# Fitting an antibody to a ferredoxin-type protein

A tryptophan in a loop is the most distinctive residue of this site on a 4Fe-4S ferredoxin-type domain-containing protein. The starting antibody Fv gathers heavy-chain side chains around it.

Target sequence: MNLKFKGEDLKQIKIQVFPEKCTGCLRCQLICSFIYEGAFNPLKAKIVVNWVDGEISFKDDCTNCGSCVEYCGYGALKLVEAENV

Starting design: VH: QVQLVQSGGEVKKPGASVKVSCKASGYTYTIIYSSWVRQAPGQGLEWMGWIHELYGITKYAQKVQGRVSMTIDTHTSTANMELRSLRSDDTAVYYCAKILRPPPGSSGPRWLMVWGQGTTVTVSS VL: DVVMTQSPLSLPVTLGQPASISCRSSQSLVNSNGINSLSWFQQRPGQSPRRLIYKASNRVSGVPDRFSGSGSGTDFTLKISRVEAEDVGVYYCMQSLTTPLTFGGGTKVEIK

Backbone model:
């Protein structure tokens, strides 16, 4: 869905995280870095798996494209619609 | 129930290398990352780097970049840290710390941190 | 690198009295979910470190409830409500928002 064409009727797609389901497999970081950096380098991904604290977060330049959701095989990520502000 | 057993202490000369091993003892959960932290005598803790247990992907602290190598032997479930070109200021206790996921259905935190007993490395002429 | 500054360096405390340890980071430790990536560790004399608190305020399972963490952003506090003899040791804060992971300089807690 291209939100720019929607103009004033903005429902934003967000990625909901379920860190308790994360296995640390890094598939989300691998696909994200490949799409945006052209290489499989988890350190350059826009999605961050912080396994020290068991948290999943996103860098400010994440586009919410959802590729990480597609490649997570464990249900730790889900696309959801966010409410307008 | 999970304990990390590190290799024994070592005395090295400047310019030498040291390899410290760290093995999970007893029942093994899924180990996600291994980190190495050192502590010079009378000093605080200094992170050296980590390695992803499955992919072998590493990140090293800049201070030791170029001199450190971290590897995993998956057959023995042993993490290894090698520090090359030793200097006297590398004298420290070296700890491994591992991030583990307990078995499904276990009570308690899903992301456990467990520390080894430490390995004393002394670098002297 | 994120600099972590602890105070005080030394904290002599009377048995049964409260203790408070401060940690300040050179940048905010809040991630995109509003979670503070700050841990507290205890190192008893001659022992390995052990994690007490993660995400600024979450007690690790098995840690006594006299330990509590608070704070957000750049300012964090570890409190011990009633110090016991077994609490002697050095306490470290650590940030885990970004690499390199960095520790505070430590606070030595000792009984007067």
């Amino acid at each position: 869905m291209n939100l720019k064409f929607k103009g004033e009727d903005l429902k934003q797609i967000k990625i909901q995280v379920f860190p308790e389901k994360c296995t640390g497999c890094l598939r989300c970081q691998l696909i994200c870095s490949f799409i945006y950096e052209g290489a499989f380098n988890p350190l350059k991904a826009k999605i961050v798996v912080n396994w020290v604290d068991g948290e999943i977060s996103f860098k400010d330049d994440c586009t919410n494209c959802g590729s990480c959701v597609e490649y997570c095989g464990y249900g730790a990520l889900k696309l959801v619609e966010a409410e307008n502000v | 129930q999970v304990q990390l057993v590190q290799s024994g202490g070592e005395v090295k000369k400047p310019g030498a290398s040291v390899k410290v091993s760290c093995k999970a003892s007893g029942y093994t959960y899924t180990i996600i990352y291994s980190s190495w932290v050192r502590q010079a005598p009378g000093q605080g803790l200094e992170w050296m780097g980590w390695i992803h247990e499955l992919y072998g992907i590493t990140k090293y602290a800049q201070k030791v970049q170029g001199r450190v190598s971290m590897t995993i032997d998956t057959h023995t479930s042993t993490a290894n840290m090698e520090l090359r070109s030793l200097r006297s200021d590398d004298t420290a206790v070296y700890y491994c710390a591992k991030i583990l996921r307990p078995p499904p259905g276990s009570s308690g935190p899903r992301w456990l941190m467990v520390w080894g007993q430490g390995t004393t490395v002394t670098v002297s002429s | 690198d994120v600099v972590m500054t602890q105070s005080p360096l030394s904290l002599p405390v009377t048995l049964g009295q409260p203790a408070s340890i401060s940690c300040r980071s050179s940048q905010s430790l809040v991630n995109s979910n509003g979670i503070n990536s700050l841990s507290w560790f205890q190192q008893r004399p001659g022992q390995s470190p052990r994690r007490l608190i993660y995400k600024a305020s979450n007690r690790v399972s098995g840690v006594p409830d006299r330990f509590s963490g608070s704070g957000s952003g750049t300012d964090f506090t570890l409190k011990i409500s009633r110090v016991e003899a077994e609490d002697v040791g050095v306490y470290y804060c650590m940030q885990s928002l970004t690499t390199p992971l960095t520790f505070g300089g430590g606070t030595k807690v000792e009984i007067k």

All structures and binding effects here come from computation, not measurement. Numbering runs sequentially along each chain, and antibody residues are marked heavy or light. Each design is made from and compared with the template, the best design so far.

## Light threonine 99 to tyrosine

Light Thr99, in CDR-L3, has no lasting contact with the target. What does a large aromatic side chain do here?

Result: The design ranks higher and becomes the template. The tyrosine reaches target Trp51, as do heavy Ser35 and Trp47, so fuller burial of that ring probably explains the gain.

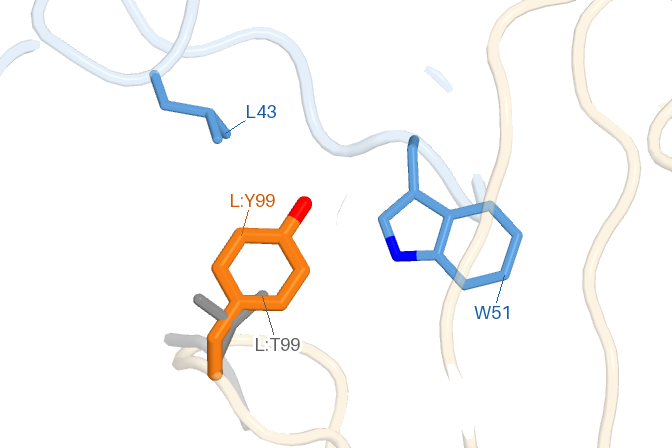
Light threonine 99 to tyrosine near target Leu43 and Trp51, with the old side chain gray, the new one orange and target residues blue. In every panel, a dashed line is a polar contact in that particular model; the text follows the consensus of the predictions, so the two can differ.

## Heavy leucine 112 to methionine and light leucine 97 to phenylalanine

Heavy Leu112, in CDR-H3, makes no consistent target contact, and light Leu97, in CDR-L3, only grazes target Asn50. Do these hydrophobic swaps matter?

Result: Predicted affinity rises, and both mutations join the template. Neither new residue steadily engages the target, though light Ser37 gains a hydrogen bond to target Asn50. The benefit may be indirect and cannot be assigned to either mutation.

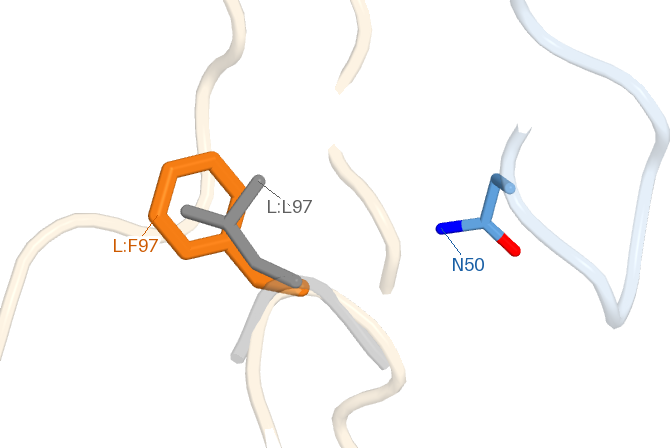
Light leucine 97 to phenylalanine beside target Asn50.

## Heavy histidine 52 to phenylalanine

Heavy His52, in CDR-H2, hydrogen-bonds to the backbone of target Gly24 and rests against target Leu26. How does a nonpolar ring compare?

Result: It ranks far lower, so histidine stays. Phenylalanine touches both residues but cannot form the hydrogen bond, which likely leaves a target backbone group unsatisfied.

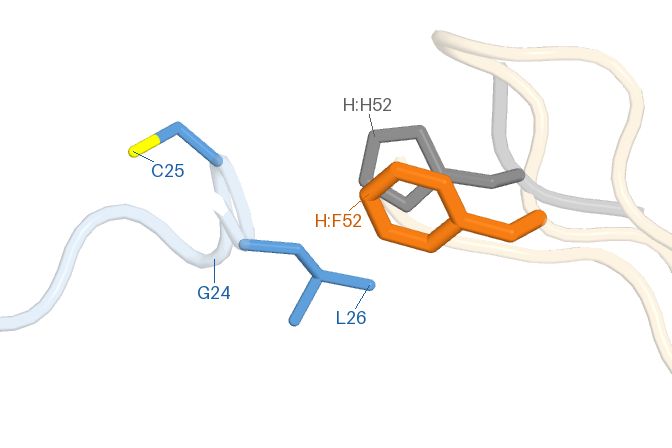
Heavy histidine 52 to phenylalanine with target Gly24, Cys25 and Leu26.

## Heavy tryptophan 111 to methionine

Heavy Trp111, in CDR-H3, hydrogen-bonds to the backbone of target Cys22 and contacts target Gly24 and Trp51 through Gly54. What happens with a flexible hydrophobic chain?

Result: The mutation is predicted to destabilize the complex greatly and is dropped. Methionine touches only target Gly54, apparently lacking both the indole's breadth and its hydrogen-bond donor.

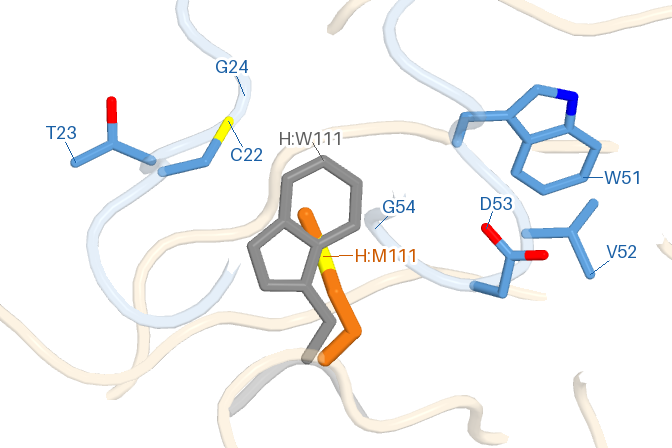
Heavy tryptophan 111 to methionine with target Cys22 through Gly24 and Trp51 through Gly54.

## Heavy serine 35 to arginine

Heavy Ser35, in CDR-H1, lies against target Trp51. How does a long, charged side chain fare there?

Result: The design ranks far lower, and serine remains. The modelled arrangement is too uncertain to read contacts from, so crowding beside the target tryptophan is only a guess.

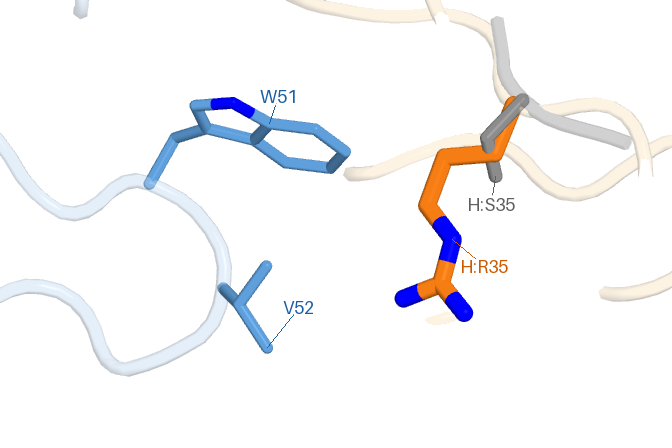
Heavy serine 35 to arginine near target Trp51 and Val52.

## Light serine 96 to arginine

Light Ser96, in CDR-L3, touches target Val52 and hydrogen-bonds through its backbone to target Asn50. With acidic target residues nearby, what does a positive charge do?

Result: Predicted affinity falls sharply, leaving the template unchanged. Arginine forms salt bridges with target Asp53 and Glu55, but the bonds from its backbone and from light Ser37 to target Asn50 disappear. Accommodating a bulky charge may cost more than the bridges repay.

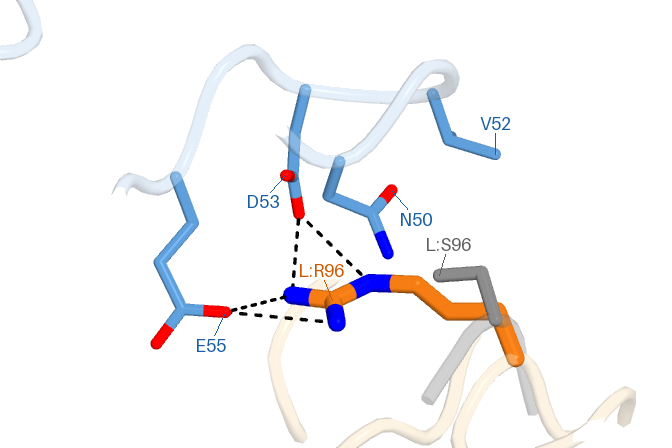
Light serine 96 to arginine among target Asn50, Val52, Asp53 and Glu55.

## Heavy isoleucine 31 to threonine

Heavy Ile31, in CDR-H1, has no regular target partner. Does a smaller, more polar residue make a difference?

Result: This design ranks lower and is set aside. Threonine has no partner either. Elsewhere, heavy Trp47 loses touch with target Trp51 and heavy Trp111 with target Val52, hinting at an indirect effect.

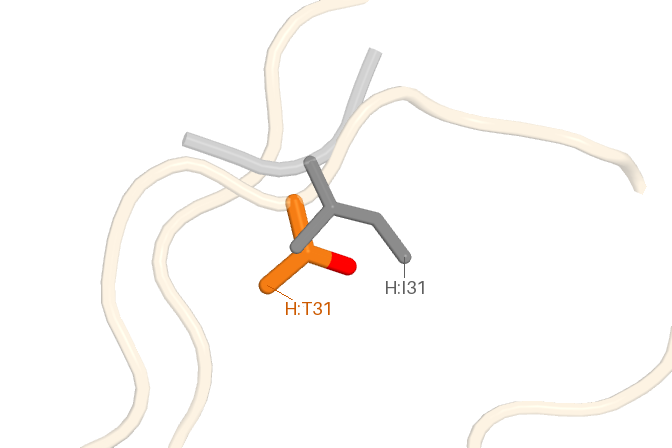
Heavy isoleucine 31 to threonine, with no target residue near enough to draw.

## Light proline 100 to serine

Light Pro100 constrains the CDR-L3 backbone without steadily touching the target. What follows from a more flexible residue?

Result: Serine is predicted to stabilize the complex and enters the template. It only brushes target Trp51, but light Tyr99 trades its contact with that ring for a hydrogen bond to target Gln29, and heavy Ile99 reaches target Val52. The loop may settle more favorably.

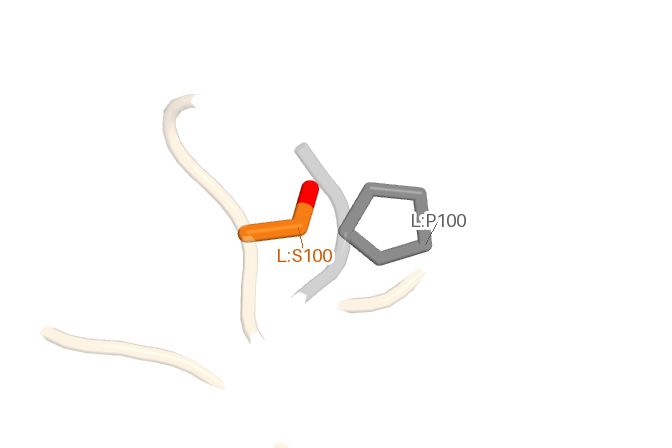
Light proline 100 to serine, with no target residue within drawing range.

## Light phenylalanine 97 to histidine and light leucine 101 to phenylalanine

In CDR-L3, light Phe97 now skims target Asn50, while light Leu101 meets target Trp51. How do these new rings fare together?

Result: They rank far lower, and neither is kept. Light His97 has no stable contact, and light Phe101 touches target Trp51 and Val52. Heavy Ser35 and Ile99 lose contacts there, and heavy Trp111 loses its bond to target Cys22. Crowding is plausible, but the mutations' effects cannot be separated.

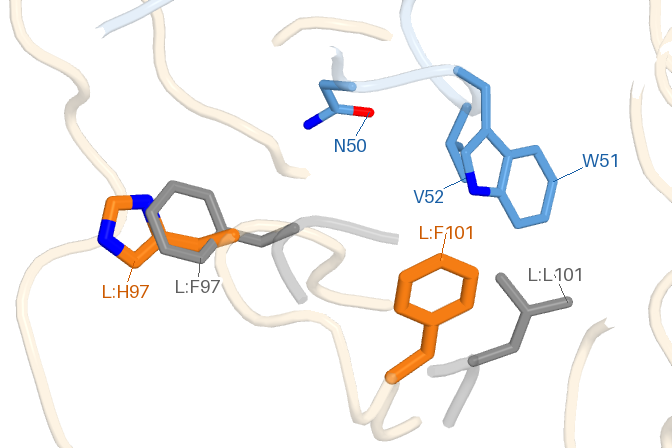
Light leucine 101 to phenylalanine and light phenylalanine 97 to histidine with target Asn50, Trp51 and Val52.

## Light valine 60 to isoleucine

Light Val60, in CDR-L2, makes no sustained target contact. Does an extra carbon register?

Result: Predicted affinity is about the same, so valine stays. Isoleucine also does not engage the target, which probably explains the tie.

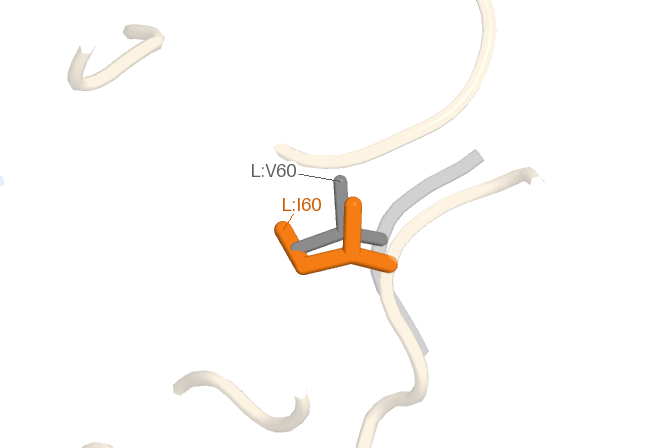
Light valine 60 to isoleucine, with no target residue close enough to show.

## Light tyrosine 99 to leucine

Light Tyr99 now hydrogen-bonds to target Gln29 and leans on target Leu43. What does an aliphatic side chain offer?

Result: Predicted affinity falls, and the template keeps tyrosine. Leucine retains the contact with target Leu43 and bonds through its backbone to target Trp51, but this seemingly cannot replace tyrosine's reach and its bond to target Gln29.

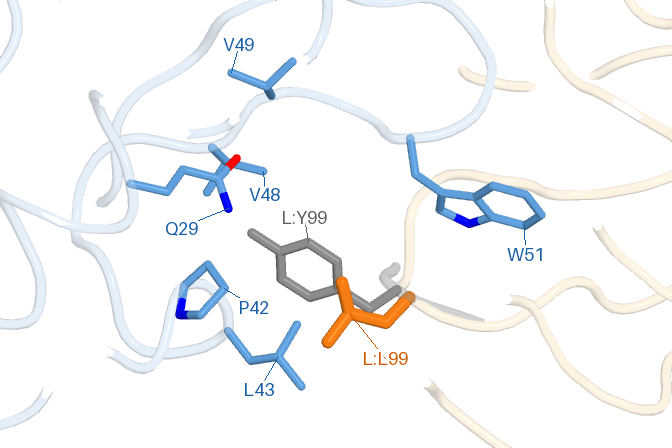
Light tyrosine 99 to leucine with target residues including Gln29, Leu43 and Trp51.

## Heavy proline 104 to threonine

Heavy Pro104, in CDR-H3, lacks a persistent target contact. What comes of replacing this proline?

Result: The ranking is essentially unchanged, and proline is retained. Threonine finds no steady partner either, suggesting that this position contributes little directly.

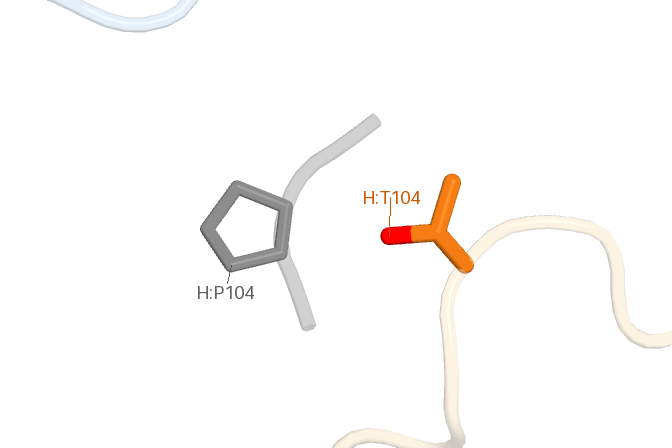
Heavy proline 104 to threonine, with the old binder overlaid on the new pose and no target residue near enough to draw.

## Heavy isoleucine 99 to leucine

Heavy Ile99, in CDR-H3, sits against target Trp51 and Val52. Does moving its branch point matter?

Result: Predicted affinity falls steeply, so isoleucine stays. Leucine keeps target Trp51 but loses target Val52, while heavy Ile32, Ser35 and Trp111 also give up interactions. Exact shape appears to matter in this cluster.

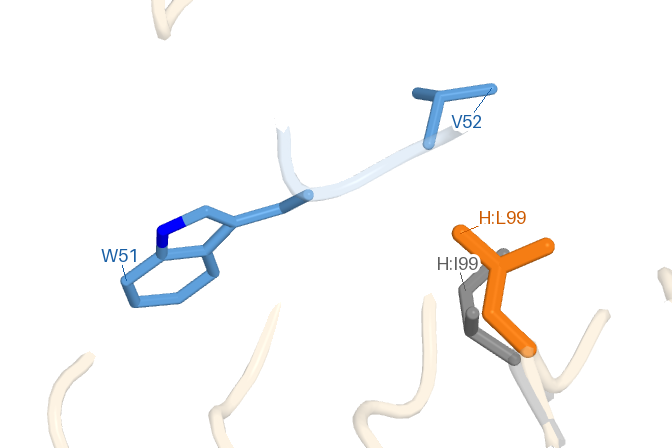
Heavy isoleucine 99 to leucine beside target Trp51 and Val52.

## Heavy tryptophan 111 to asparagine

Heavy Trp111 still spans the target loops carrying Cys22 and Trp51. How does a small hydrogen-bonding side chain compare?

Result: The design ranks far lower and is discarded. Asparagine bonds to the backbone of target Asp53 but loses the broad packing and the bond to target Cys22. As with methionine, it probably cannot bridge the loops.

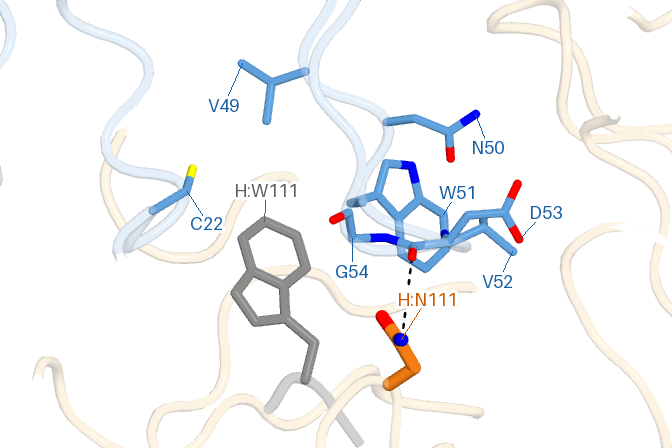
Heavy tryptophan 111 to asparagine with target Cys22 and Val49 through Gly54.

## Heavy tyrosine 33 to phenylalanine and heavy arginine 101 to histidine

Heavy Tyr33, in CDR-H1, contacts target Trp51, and heavy Arg101, in CDR-H3, hydrogen-bonds to the backbone of target Thr23. What happens when both get smaller?

Result: The pair is predicted to destabilize the complex strongly and is not adopted. Heavy Phe33 keeps target Trp51 and adds target Leu26, while heavy His101 scarcely reaches target Cys22 and Thr23. Losing the bond to target Thr23, along with heavy Trp111's bond to target Cys22, may be responsible, though neither mutation is tested alone.

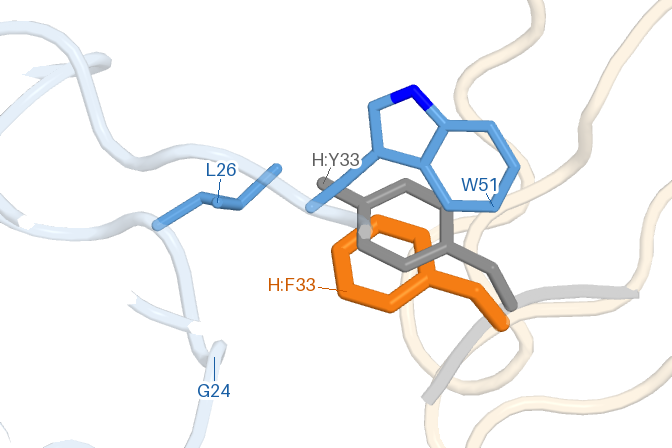
Heavy tyrosine 33 to phenylalanine with target Gly24, Leu26 and Trp51.

## Light serine 96 to arginine, alongside light Ser100

Light Ser96 still contacts target Asn50 and Val52, but its loop now carries light Ser100. How does arginine do in this setting?

Result: Again it ranks far lower, and serine stays. The salt bridges to target Asp53 and Glu55 form, and this time the backbone bond to target Asn50 survives. The contacts therefore do not explain the loss, though bulk or the cost of burying charge might.

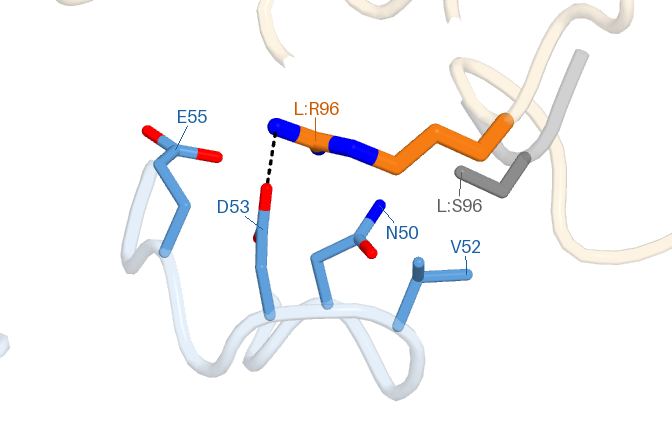
Light serine 96 to arginine with target Asn50, Val52, Asp53 and Glu55.

## What this target wants

The best design ranks far higher than the start. It combines heavy leucine 112 to methionine with light leucine 97 to phenylalanine, light threonine 99 to tyrosine and light proline 100 to serine.

Final design: VH: QVQLVQSGGEVKKPGASVKVSCKASGYTYTIIYSSWVRQAPGQGLEWMGWIHELYGITKYAQKVQGRVSMTIDTHTSTANMELRSLRSDDTAVYYCAKILRPPPGSSGPRWMMVWGQGTTVTVSS VL: DVVMTQSPLSLPVTLGQPASISCRSSQSLVNSNGINSLSWFQQRPGQSPRRLIYKASNRVSGVPDRFSGSGSGTDFTLKISRVEAEDVGVYYCMQSFTYSLTFGGGTKVEIK

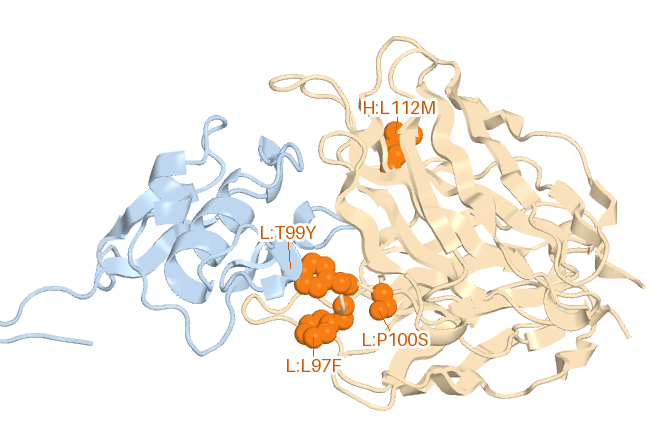
The final complex, with the target pale blue, the binder pale orange and side chains that differ from the start as orange spheres.

The predictions favor a closely fitted, largely hydrophobic pocket for target Trp51, lined by heavy Tyr33, Trp50 and Ile99 and light Leu101, with a small serine at heavy 35. They favor a broad indole at heavy 111 and side chains that hydrogen-bond to the target backbone from Cys22 to Cys25, as heavy Trp111, Arg101, His52 and Tyr55 do. In CDR-L3, they prefer serine at light 96, a long polar aromatic at light 99 and serine over proline at light 100.

The same predictions argue against shrinking heavy Trp111, changing the branching of heavy Ile99, removing the polarity of heavy His52, or placing arginine at heavy 35 or light 96, even where it adds salt bridges.